What stands out on this face of the target is an arginine: a long, positively charged side chain on a helix, next to a mostly greasy strand. The target is Gp37 from Nocardioides, and the binder is an antibody Fv.

Target sequence: MTTANRTGLTHPDESPWMTLQQAAVYIATSVKTVRRLIAAGDLPAFVCGKRGLRVRRADLDELMRPV
Starting binder, heavy then light chain: VH: QVQLVQSGAEVKKPGSSVKVSCKASGGTSKYFSIGWVRQAPGQGLEWVGSVVITSGTTNYARKFQGRVTITADKSSNIAYMELTSLRFEDTAVYYCARGIVVRNIDSDGPIPAWVHVWGQGTTVTVSS VL: QSALTQPPSASGSPGQSVTISCTGTYNDVENFKFVSWYQQHAGKVPKLMIFEDTQRNSGVPDRFSGSKSGNTASLTVSGLQAEDEADYYCSSYSFSIRVLVFGGGTKLTVL

Co-folded model of the target and the binder:
Amino acid sequence: MTTANRTGLTHPDESPWMTLQQAAVYIATSVKTVRRLIAAGDLPAFVCGKRGLRVRRADLDELMRPV
Amino acid sequence: QVQLVQSGAEVKKPGSSVKVSCKASGGTSKYFSIGWVRQAPGQGLEWVGSVVITSGTTNYARKFQGRVTITADKSSNIAYMELTSLRFEDTAVYYCARGIVVRNIDSDGPIPAWVHVWGQGTTVTVSS
Amino acid sequence: QSALTQPPSASGSPGQSVTISCTGTYNDVENFKFVSWYQQHAGKVPKLMIFEDTQRNSGVPDRFSGSKSGNTASLTVSGLQAEDEADYYCSSYSFSIRVLVFGGGTKLTVL
């Protein structure tokens, strides 16, 4: 396994970014549900410049942990 | 189900300070901020600043920089707003409000994009 | 220093539609972002109606809708009802000064 950025360390802010639509597909739900999770404070949201909201894959993985 | 409960009304003299508390209860989420919005009598809403409860990271409107300090006690889920060097025009209702945590990928600090749970408000009256 | 301009008042009769505008005032490349709309009845705390330009907050009736085109956001209240009489504030995050900014508010009267 080789990549320029595969050092064995993963910083949460460096995880892959997803649009809300991509996040909805990833966790098998709707964009409306992703927005509700953000609004409730269960899923952090990010922006890059003046673009729309993004979420981190790592945060979606954490949210989807079995209870 | 999240509720914000603020400390009681304050009457202050010009030049003094006020510290208003805001306790968040009923929520388990960790990705939110507490913002402070004031409303002078007969006037509109005005942003003061915010704090992220878990990190203590703050954001202040320029008008209040140097006079406001917003803090949080994450163990108790209480945010505080202290305003110093009070003036007559600081007379207002001060609301705390819960916002989401939105971060700019290119820089630090939370972005208070909107607020959706409001405290009951704390009336601060500055009079001689 | 309001960077968001709203009409000071608006009115309509029951059953009609009313649109409240919110226009950014800018002399630079600053774009306002994440437009939200708040309703405040007299003597009450504000309530979030619309967030992220067009999204209705939980429990907000479908007759409230938000839109945005260019530098102007709009709140449309259709099927106007007496309880819609309130003050309405738009708000946006400003990337240049890194804070929320509120419009001056619009008093909506139901005739």

Residues are counted straight along each chain, not in an antibody numbering scheme. H: and L: mark the binder's chains; anything called "target" belongs to Gp37.

That arginine is target Arg35, and L:Glu52 formed a salt bridge with it at the start. The heavy chain covered the helix end (Ile38 to Ala40), the Gly41 to Pro44 loop and the Ala45 to Cys48 strand. Every structure and every verdict on binding here came out of computation, and no experiment stands behind any of it. Each round tested mutations on the incumbent, the best design so far.

## Round 1: H:I111F and H:H116F

Both sit in CDR-H3. H:Ile111 only grazed target Val47, and H:His116 only grazed target Ala39. When you put H:I111F and H:H116F into the binder, predicted affinity for the target holds, so the incumbent stayed. The phenylalanines did pack against Val47 and Ala39 respectively, as large aromatic side chains can, but the contacts don't show why that brought no gain.

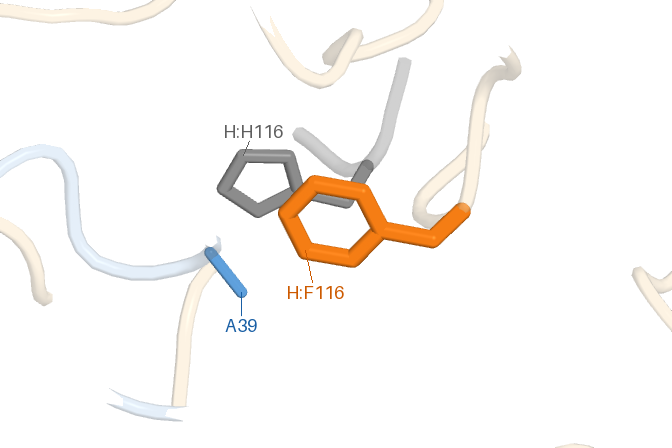
Close-up of H:H116F near target Ala39, with the old side chain in gray, the new one in orange and the target in blue. The close-ups each come from a single predicted structure, whose polar contacts are dashed; the description keeps to bonds found in a majority of the models.

## Round 2: H:I100V

H:Ile100, also in CDR-H3, packed against target Ile38 and Ala39. Flag on H:I100V: a possible no-op for affinity, by prediction, and the incumbent stayed. H:Val100 kept both contacts. That is probably because valine is also a branched, greasy side chain, just slightly smaller.

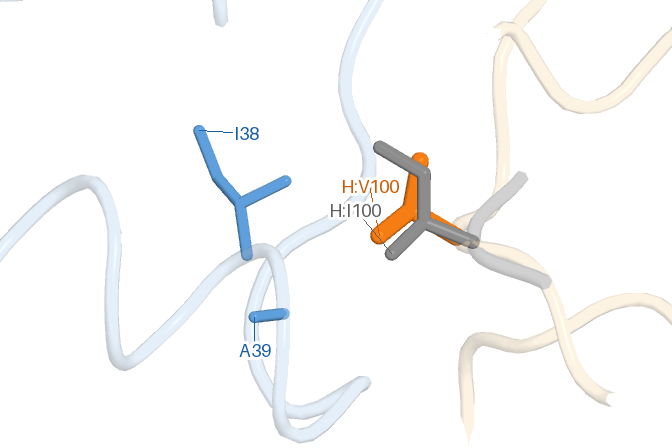
Close-up of H:I100V with target Ile38 and Ala39.

## Round 3: L:V29W and L:N31Y

These CDR-L1 residues each made only slight contact with target Lys50. The pair was predicted to render the binder neither more nor less potent at binding the target, and it was not carried forward. Neither new aromatic residue held a steady target contact, while H:Lys30 gained a backbone-to-backbone hydrogen bond with target Gly41. Big rings probably add little where they find nothing to pack against.

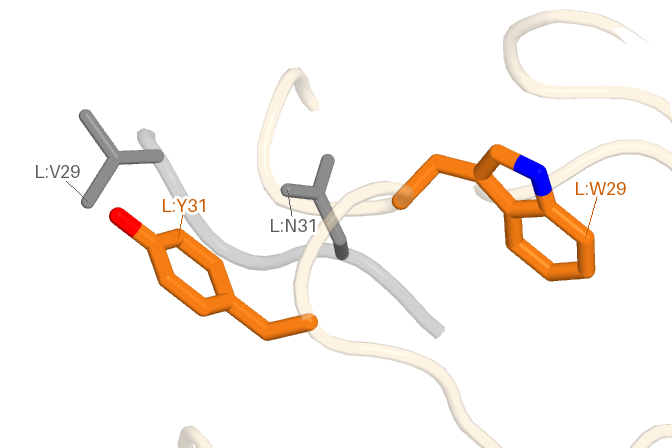
Close-up of L:N31Y and L:V29W, with the old binder laid onto the new pose and no target residue close enough to be drawn.

## Round 4: L:V29P, L:E52K and L:F95I

L:Val29 again only brushed Lys50. L:Glu52 in CDR-L2 held the salt bridge with target Arg35 and packed on Leu53, and L:Phe95 in CDR-L3 packed on Gly49. With all three mutations in place, binding to the target is predicted to be far weaker than for the incumbent, which stayed. The model gave no trustworthy placement for the new residues, so there are no new contacts to read. L:E52K does swap a negative charge for a positive one opposite an arginine, a likely source of repulsion, but the other two changes could share the blame.

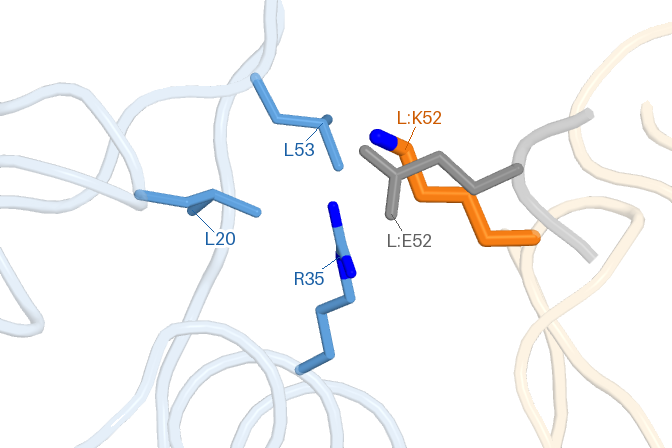
Close-up of L:E52K with target Leu20, Arg35 and Leu53.

## Round 5: H:S29G

In CDR-H1, the side chain of H:Ser29 hydrogen-bonded to the backbone of target Ala40 and to Asp42, and the residue packed on Gly41. When you put H:S29G into the binder, affinity for the target is predicted to rise, and this became the new incumbent. H:Gly29 made a backbone-to-backbone hydrogen bond with Ala40. H:Lys30 gained one with Gly41, and the H:Arg98 side chain now bonded to the backbone of Ala39. Having no side chain, glycine may simply have let the loop's backbone take over the bonding.

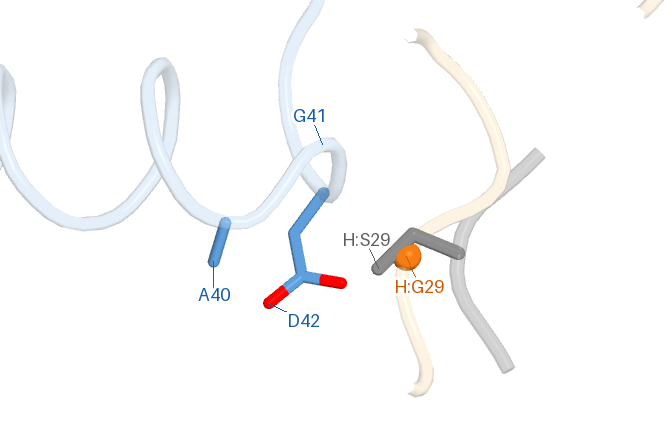
Close-up of H:S29G with target Ala40, Gly41 and Asp42.

## Round 6: H:Y31M and H:I111M

H:Tyr31, in CDR-H1, shared a backbone hydrogen bond with target Gly41 and packed on Gly41, Asp42 and Pro44. H:Ile111 still only grazed Val47. Flag on H:Y31M with H:I111M: a possible affinity loss, by prediction, so the incumbent stayed. H:Met31 had no steady target contact and H:Met111 touched Val47 as lightly as before. H:Arg98 moved to Gly41 and H:Trp114 packed on Ile38, but the backbone bonds of H:Gly29 and H:Lys30 went. Methionine lacks tyrosine's aromatic ring and hydroxyl, which probably mattered here.

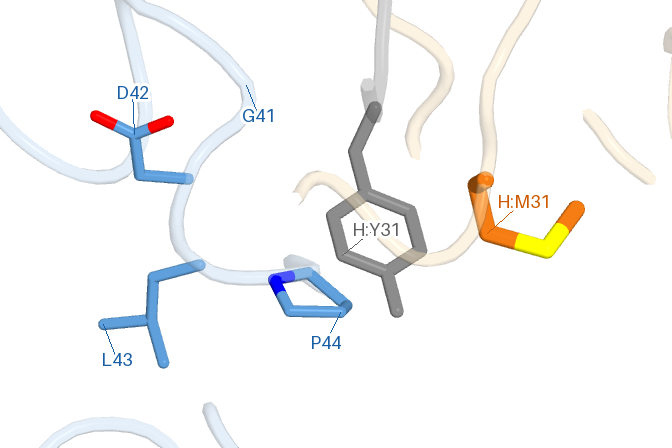
Close-up of H:Y31M with target Gly41, Asp42, Leu43 and Pro44.

## Round 7: H:I100V and L:F51A

In this incumbent H:Ile100 packed on target Ile38, and L:Phe51, a framework residue, packed on Arg35. The pair was predicted to leave the binder neither more nor less potent at binding the target, and it was dropped. H:Val100 lightly touched Ile38 and Ala39, and L:Ala51 reached nothing steadily. The H:Gly29 bond to Ala40, the H:Arg98 bond to Ala39 and H:Asn104's packing on Val47 also vanished, so the contacts don't explain why the prediction held.

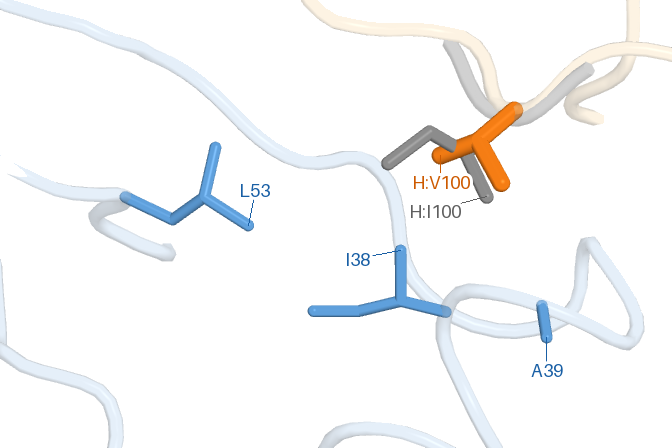
Close-up of H:I100V with target Ile38, Ala39 and Leu53.

## Round 8: H:I100V, L:E30V and L:F34L

H:Ile100 packed on target Ile38. In CDR-L1, L:Glu30 had no steady target contact, while L:Phe34 packed on Val47 and Leu53. With the three mutations in place, binding to the target is predicted to be stronger than for the incumbent, and all three were carried forward. H:Val100 packed on Ala39, while L:Val30 and L:Leu34 had no steady contact. L:Phe32 now packed on Val47, H:Ile105 on Arg54, and the H:His116 side chain bonded to the backbone of Ala39. H:Gly29's bond to Ala40 and H:Val102's packing on Phe46 were lost. H:I100V had changed nothing alone on the starting design, so the light-chain changes or the combination may matter more, but no round separates them.

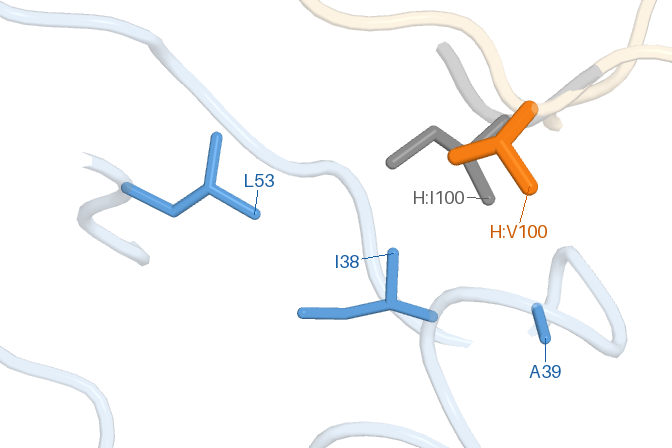
Close-up of H:I100V with target Ile38, Ala39 and Leu53.

## Round 9: H:Y31K and L:F32Y

H:Tyr31 had the same contacts with target Gly41, Asp42 and Pro44 as before, and L:Phe32 packed on Val47 and Gly49. When you put H:Y31K and L:F32Y into the binder, affinity for the target is predicted to fall, so the incumbent stayed. H:Lys31 barely reached Gly41, while L:Tyr32 kept both its contacts. H:Arg98 gained a salt bridge with Asp42, but the H:Lys30, H:His116 and L:Gln55 hydrogen bonds to the target were lost. As with methionine, losing the aromatic ring at 31 is the likelier problem.

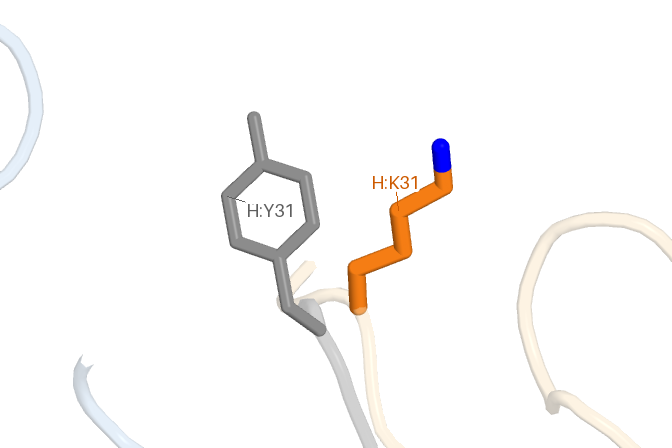
Close-up of H:Y31K, with the old binder laid onto the new pose and no target residue close enough to be drawn.

## Round 10: H:N104K and L:Y93A

H:Asn104 in CDR-H3 packed on target Val47, and L:Tyr93 in CDR-L3 had no steady target contact. Flag on H:N104K with L:Y93A: a possible affinity gain, by prediction, and both were carried forward. H:Lys104 only skimmed Phe46 and Val47, and L:Ala93 touched nothing steadily. The contacts don't account for the gain, and the two changes were never tested apart.

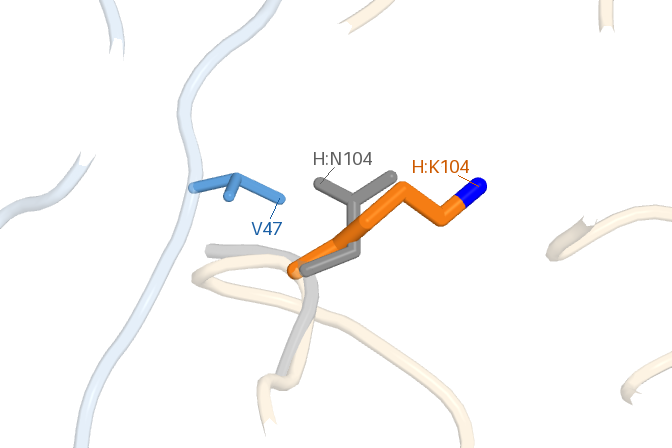
Close-up of H:N104K with target Val47.

## Round 11: H:H116S and L:N31D

The H:His116 side chain hydrogen-bonded to the backbone of target Ala39, and L:Asn31 lightly touched Gly49 and Lys50. The pair was predicted to render the binder neither more nor less potent at binding the target, so the incumbent stayed. H:Ser116 lost its contact, while L:Asp31 packed on Lys50. Opposite charges attract, which may have offset the lost bond.

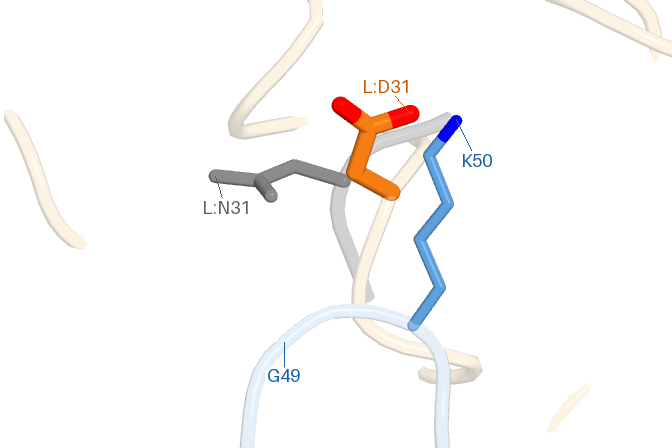
Close-up of L:N31D with target Gly49 and Lys50.

## Round 12: L:E52D

L:Glu52 still paired with target Arg35 and packed on Leu53. With L:E52D in place, binding to the target is predicted to be weaker than for the incumbent, which stayed. L:Asp52 kept both contacts, but L:Phe32 lost Val47 and Gly49, and L:Lys33 lost Gly52. Aspartate is one carbon shorter, so keeping the bridge may have cost the neighbors their places.

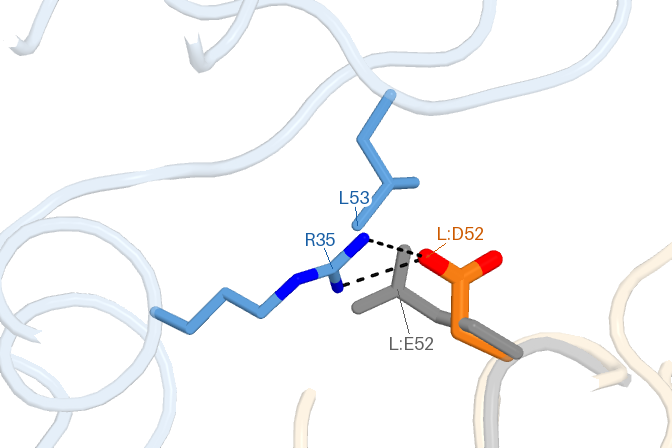
Close-up of L:E52D with target Arg35 and Leu53.

## Round 13: H:V102Y and L:K33W

H:Val102 in CDR-H3 packed on target Ala45 and Val47, and L:Lys33 in CDR-L1 packed on Gly52. When you put H:V102Y and L:K33W into the binder, affinity for the target is predicted to fall a long way, and the incumbent stayed. H:Tyr102 kept its contacts and added Leu53, but L:Trp33 had none that were steady. L:Phe32 lost Val47 and Gly49, and L:Phe51 lost Arg35. Two much bulkier side chains may have disturbed the light chain's fit, though the round can't say which did more.

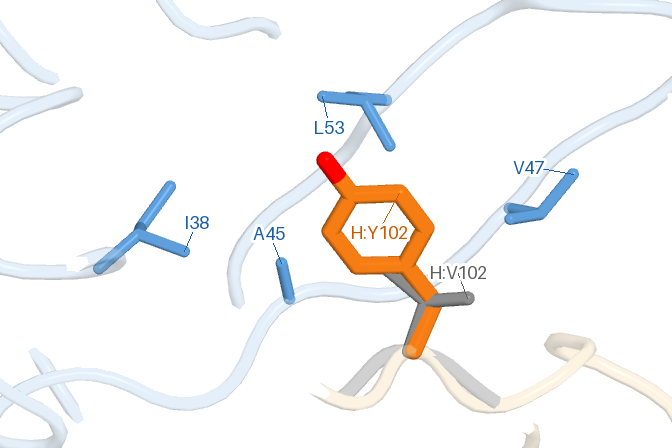
Close-up of H:V102Y with target Ile38, Ala45, Val47 and Leu53.

## Round 14: L:V29D and L:V30E

Neither CDR-L1 valine had a steady target contact, and L:V30E restored the starting residue. Flag on L:V29D with L:V30E: a possible no-op for affinity, by prediction, so the incumbent stayed. L:Asp29 packed on Gly49, and L:Glu30 still touched nothing steadily. H:Gly29 regained its bond to Ala40, L:Lys33 bonded to the backbone of Gly49 and L:Leu34 packed on Leu53. Against that, L:Phe32 lost Val47 and Gly49, and L:Lys33 lost Gly52. Gains and losses may roughly cancel.

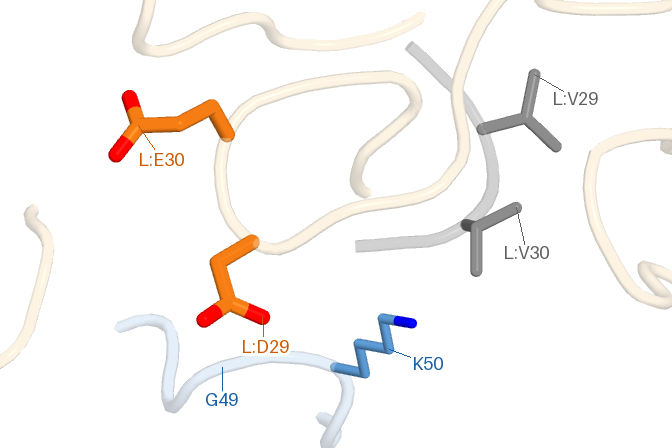
Close-up of L:V29D and L:V30E with target Gly49 and Lys50, with the old binder laid onto the new pose.

## Round 15: H:G109Y

H:Gly109, in CDR-H3, had no steady target contact. H:G109Y was predicted to render the binder neither more nor less potent at binding the target, and the incumbent stayed. H:Tyr109 found no steady contact either, though H:Val100 lost its packing on Ala39. A side chain that doesn't meet the target probably has little to offer, even a large aromatic one.

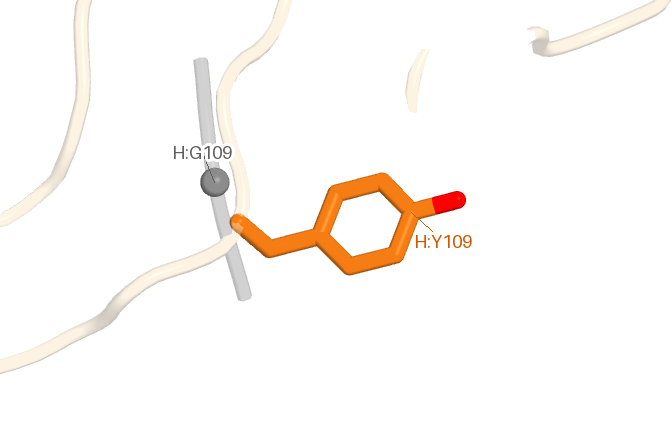
Close-up of H:G109Y, with no target residue close enough to be drawn.

## Round 16: H:V100L

H:Val100 packed on target Ala39. With H:V100L in place, binding to the target is predicted to be weaker than for the incumbent, which stayed. H:Leu100 packed on Ile38 instead, and L:Lys33 packed on Arg51. Isoleucine, the same size as leucine, had matched valine here in round 2, so side-chain shape probably matters more than bulk.

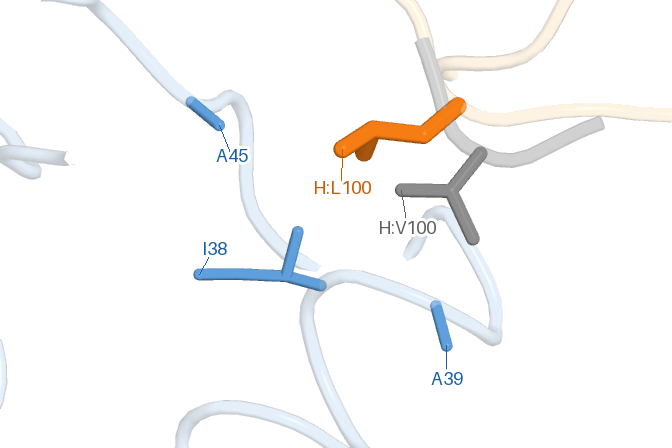
Close-up of H:V100L with target Ile38, Ala39 and Ala45.

## Round 17: H:V102I and L:V29D

H:Val102 packed on target Ala45 and Val47, and L:Val29 had no steady contact. When you put H:V102I and L:V29D into the binder, affinity for the target is predicted to fall, so the incumbent stayed. H:Ile102 only brushed Ala45 and Leu53, and L:Asp29 touched nothing steadily. L:Phe32 again lost Val47 and Gly49. L:V29D had been neutral alongside L:V30E, so the slightly larger isoleucine is the likelier culprit.

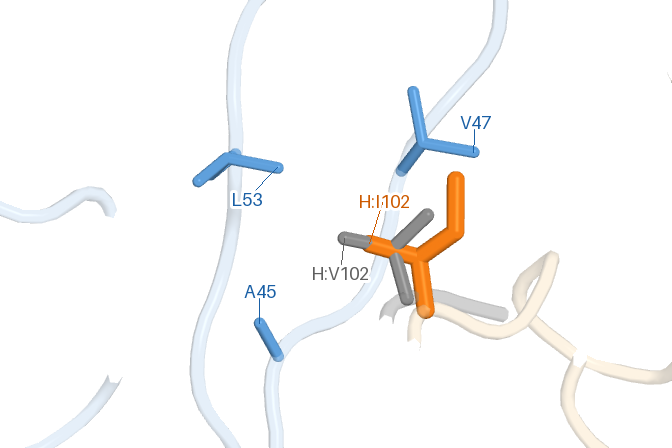
Close-up of H:V102I with target Ala45, Val47 and Leu53.

## Where it ended up

The overall best was the round 10 design, which carries H:S29G, H:I100V, H:N104K, L:E30V, L:F34L and L:Y93A. It is predicted to bind far better than the start, with moderate confidence in the modelled interface.

Final binder, heavy then light chain: VH: QVQLVQSGAEVKKPGSSVKVSCKASGGTGKYFSIGWVRQAPGQGLEWVGSVVITSGTTNYARKFQGRVTITADKSSNIAYMELTSLRFEDTAVYYCARGVVVRKIDSDGPIPAWVHVWGQGTTVTVSS VL: QSALTQPPSASGSPGQSVTISCTGTYNDVVNFKLVSWYQQHAGKVPKLMIFEDTQRNSGVPDRFSGSKSGNTASLTVSGLQAEDEADYYCSSASFSIRVLVFGGGTKLTVL

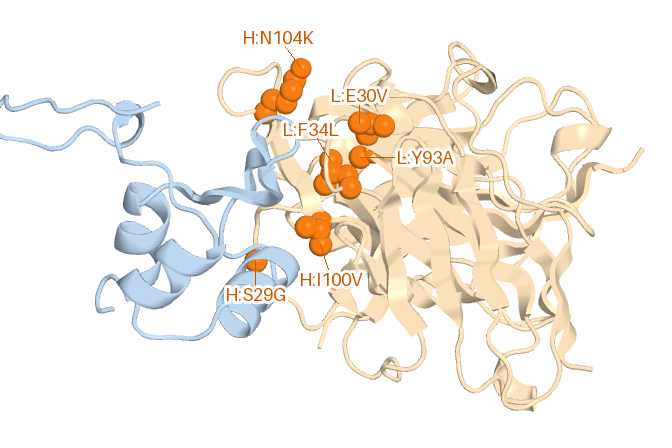
The whole final complex, with the target in pale blue, the binder in pale orange and the side chains that differ from the start as orange spheres.

## What this target wants from a binder

At the Gly41 to Pro44 loop, the predictions favor glycine at H:29, the clearest single gain, and tyrosine at H:31. Methionine and lysine at 31 both came out worse, though each had a companion mutation.

Against the helix end and strand, they favor compact, branched, greasy side chains. Valine or isoleucine suits H:100, but leucine doesn't. Valine looks best at H:102, where tyrosine and isoleucine both lost ground in paired rounds. H:Arg98, H:Arg103 and H:Ile105 also carry modelled contacts here, but were never mutated.

For target Arg35, keep a glutamate at L:52. Aspartate alone was worse, and lysine appeared in a round that fell much further. L:Phe51 also packs on Arg35, yet its loss was tolerated in the one pair that tested it.

L:Phe32 deserves protection: its packing on Val47 and Gly49 disappeared in three of the losing rounds, though also in a neutral one. Avoid bulk at H:102 and L:33, and don't expect much from large aromatics at positions that don't meet the target, such as H:109. The gains that came with L:E30V, L:F34L, H:N104K and L:Y93A belong to their combinations until each is tested alone.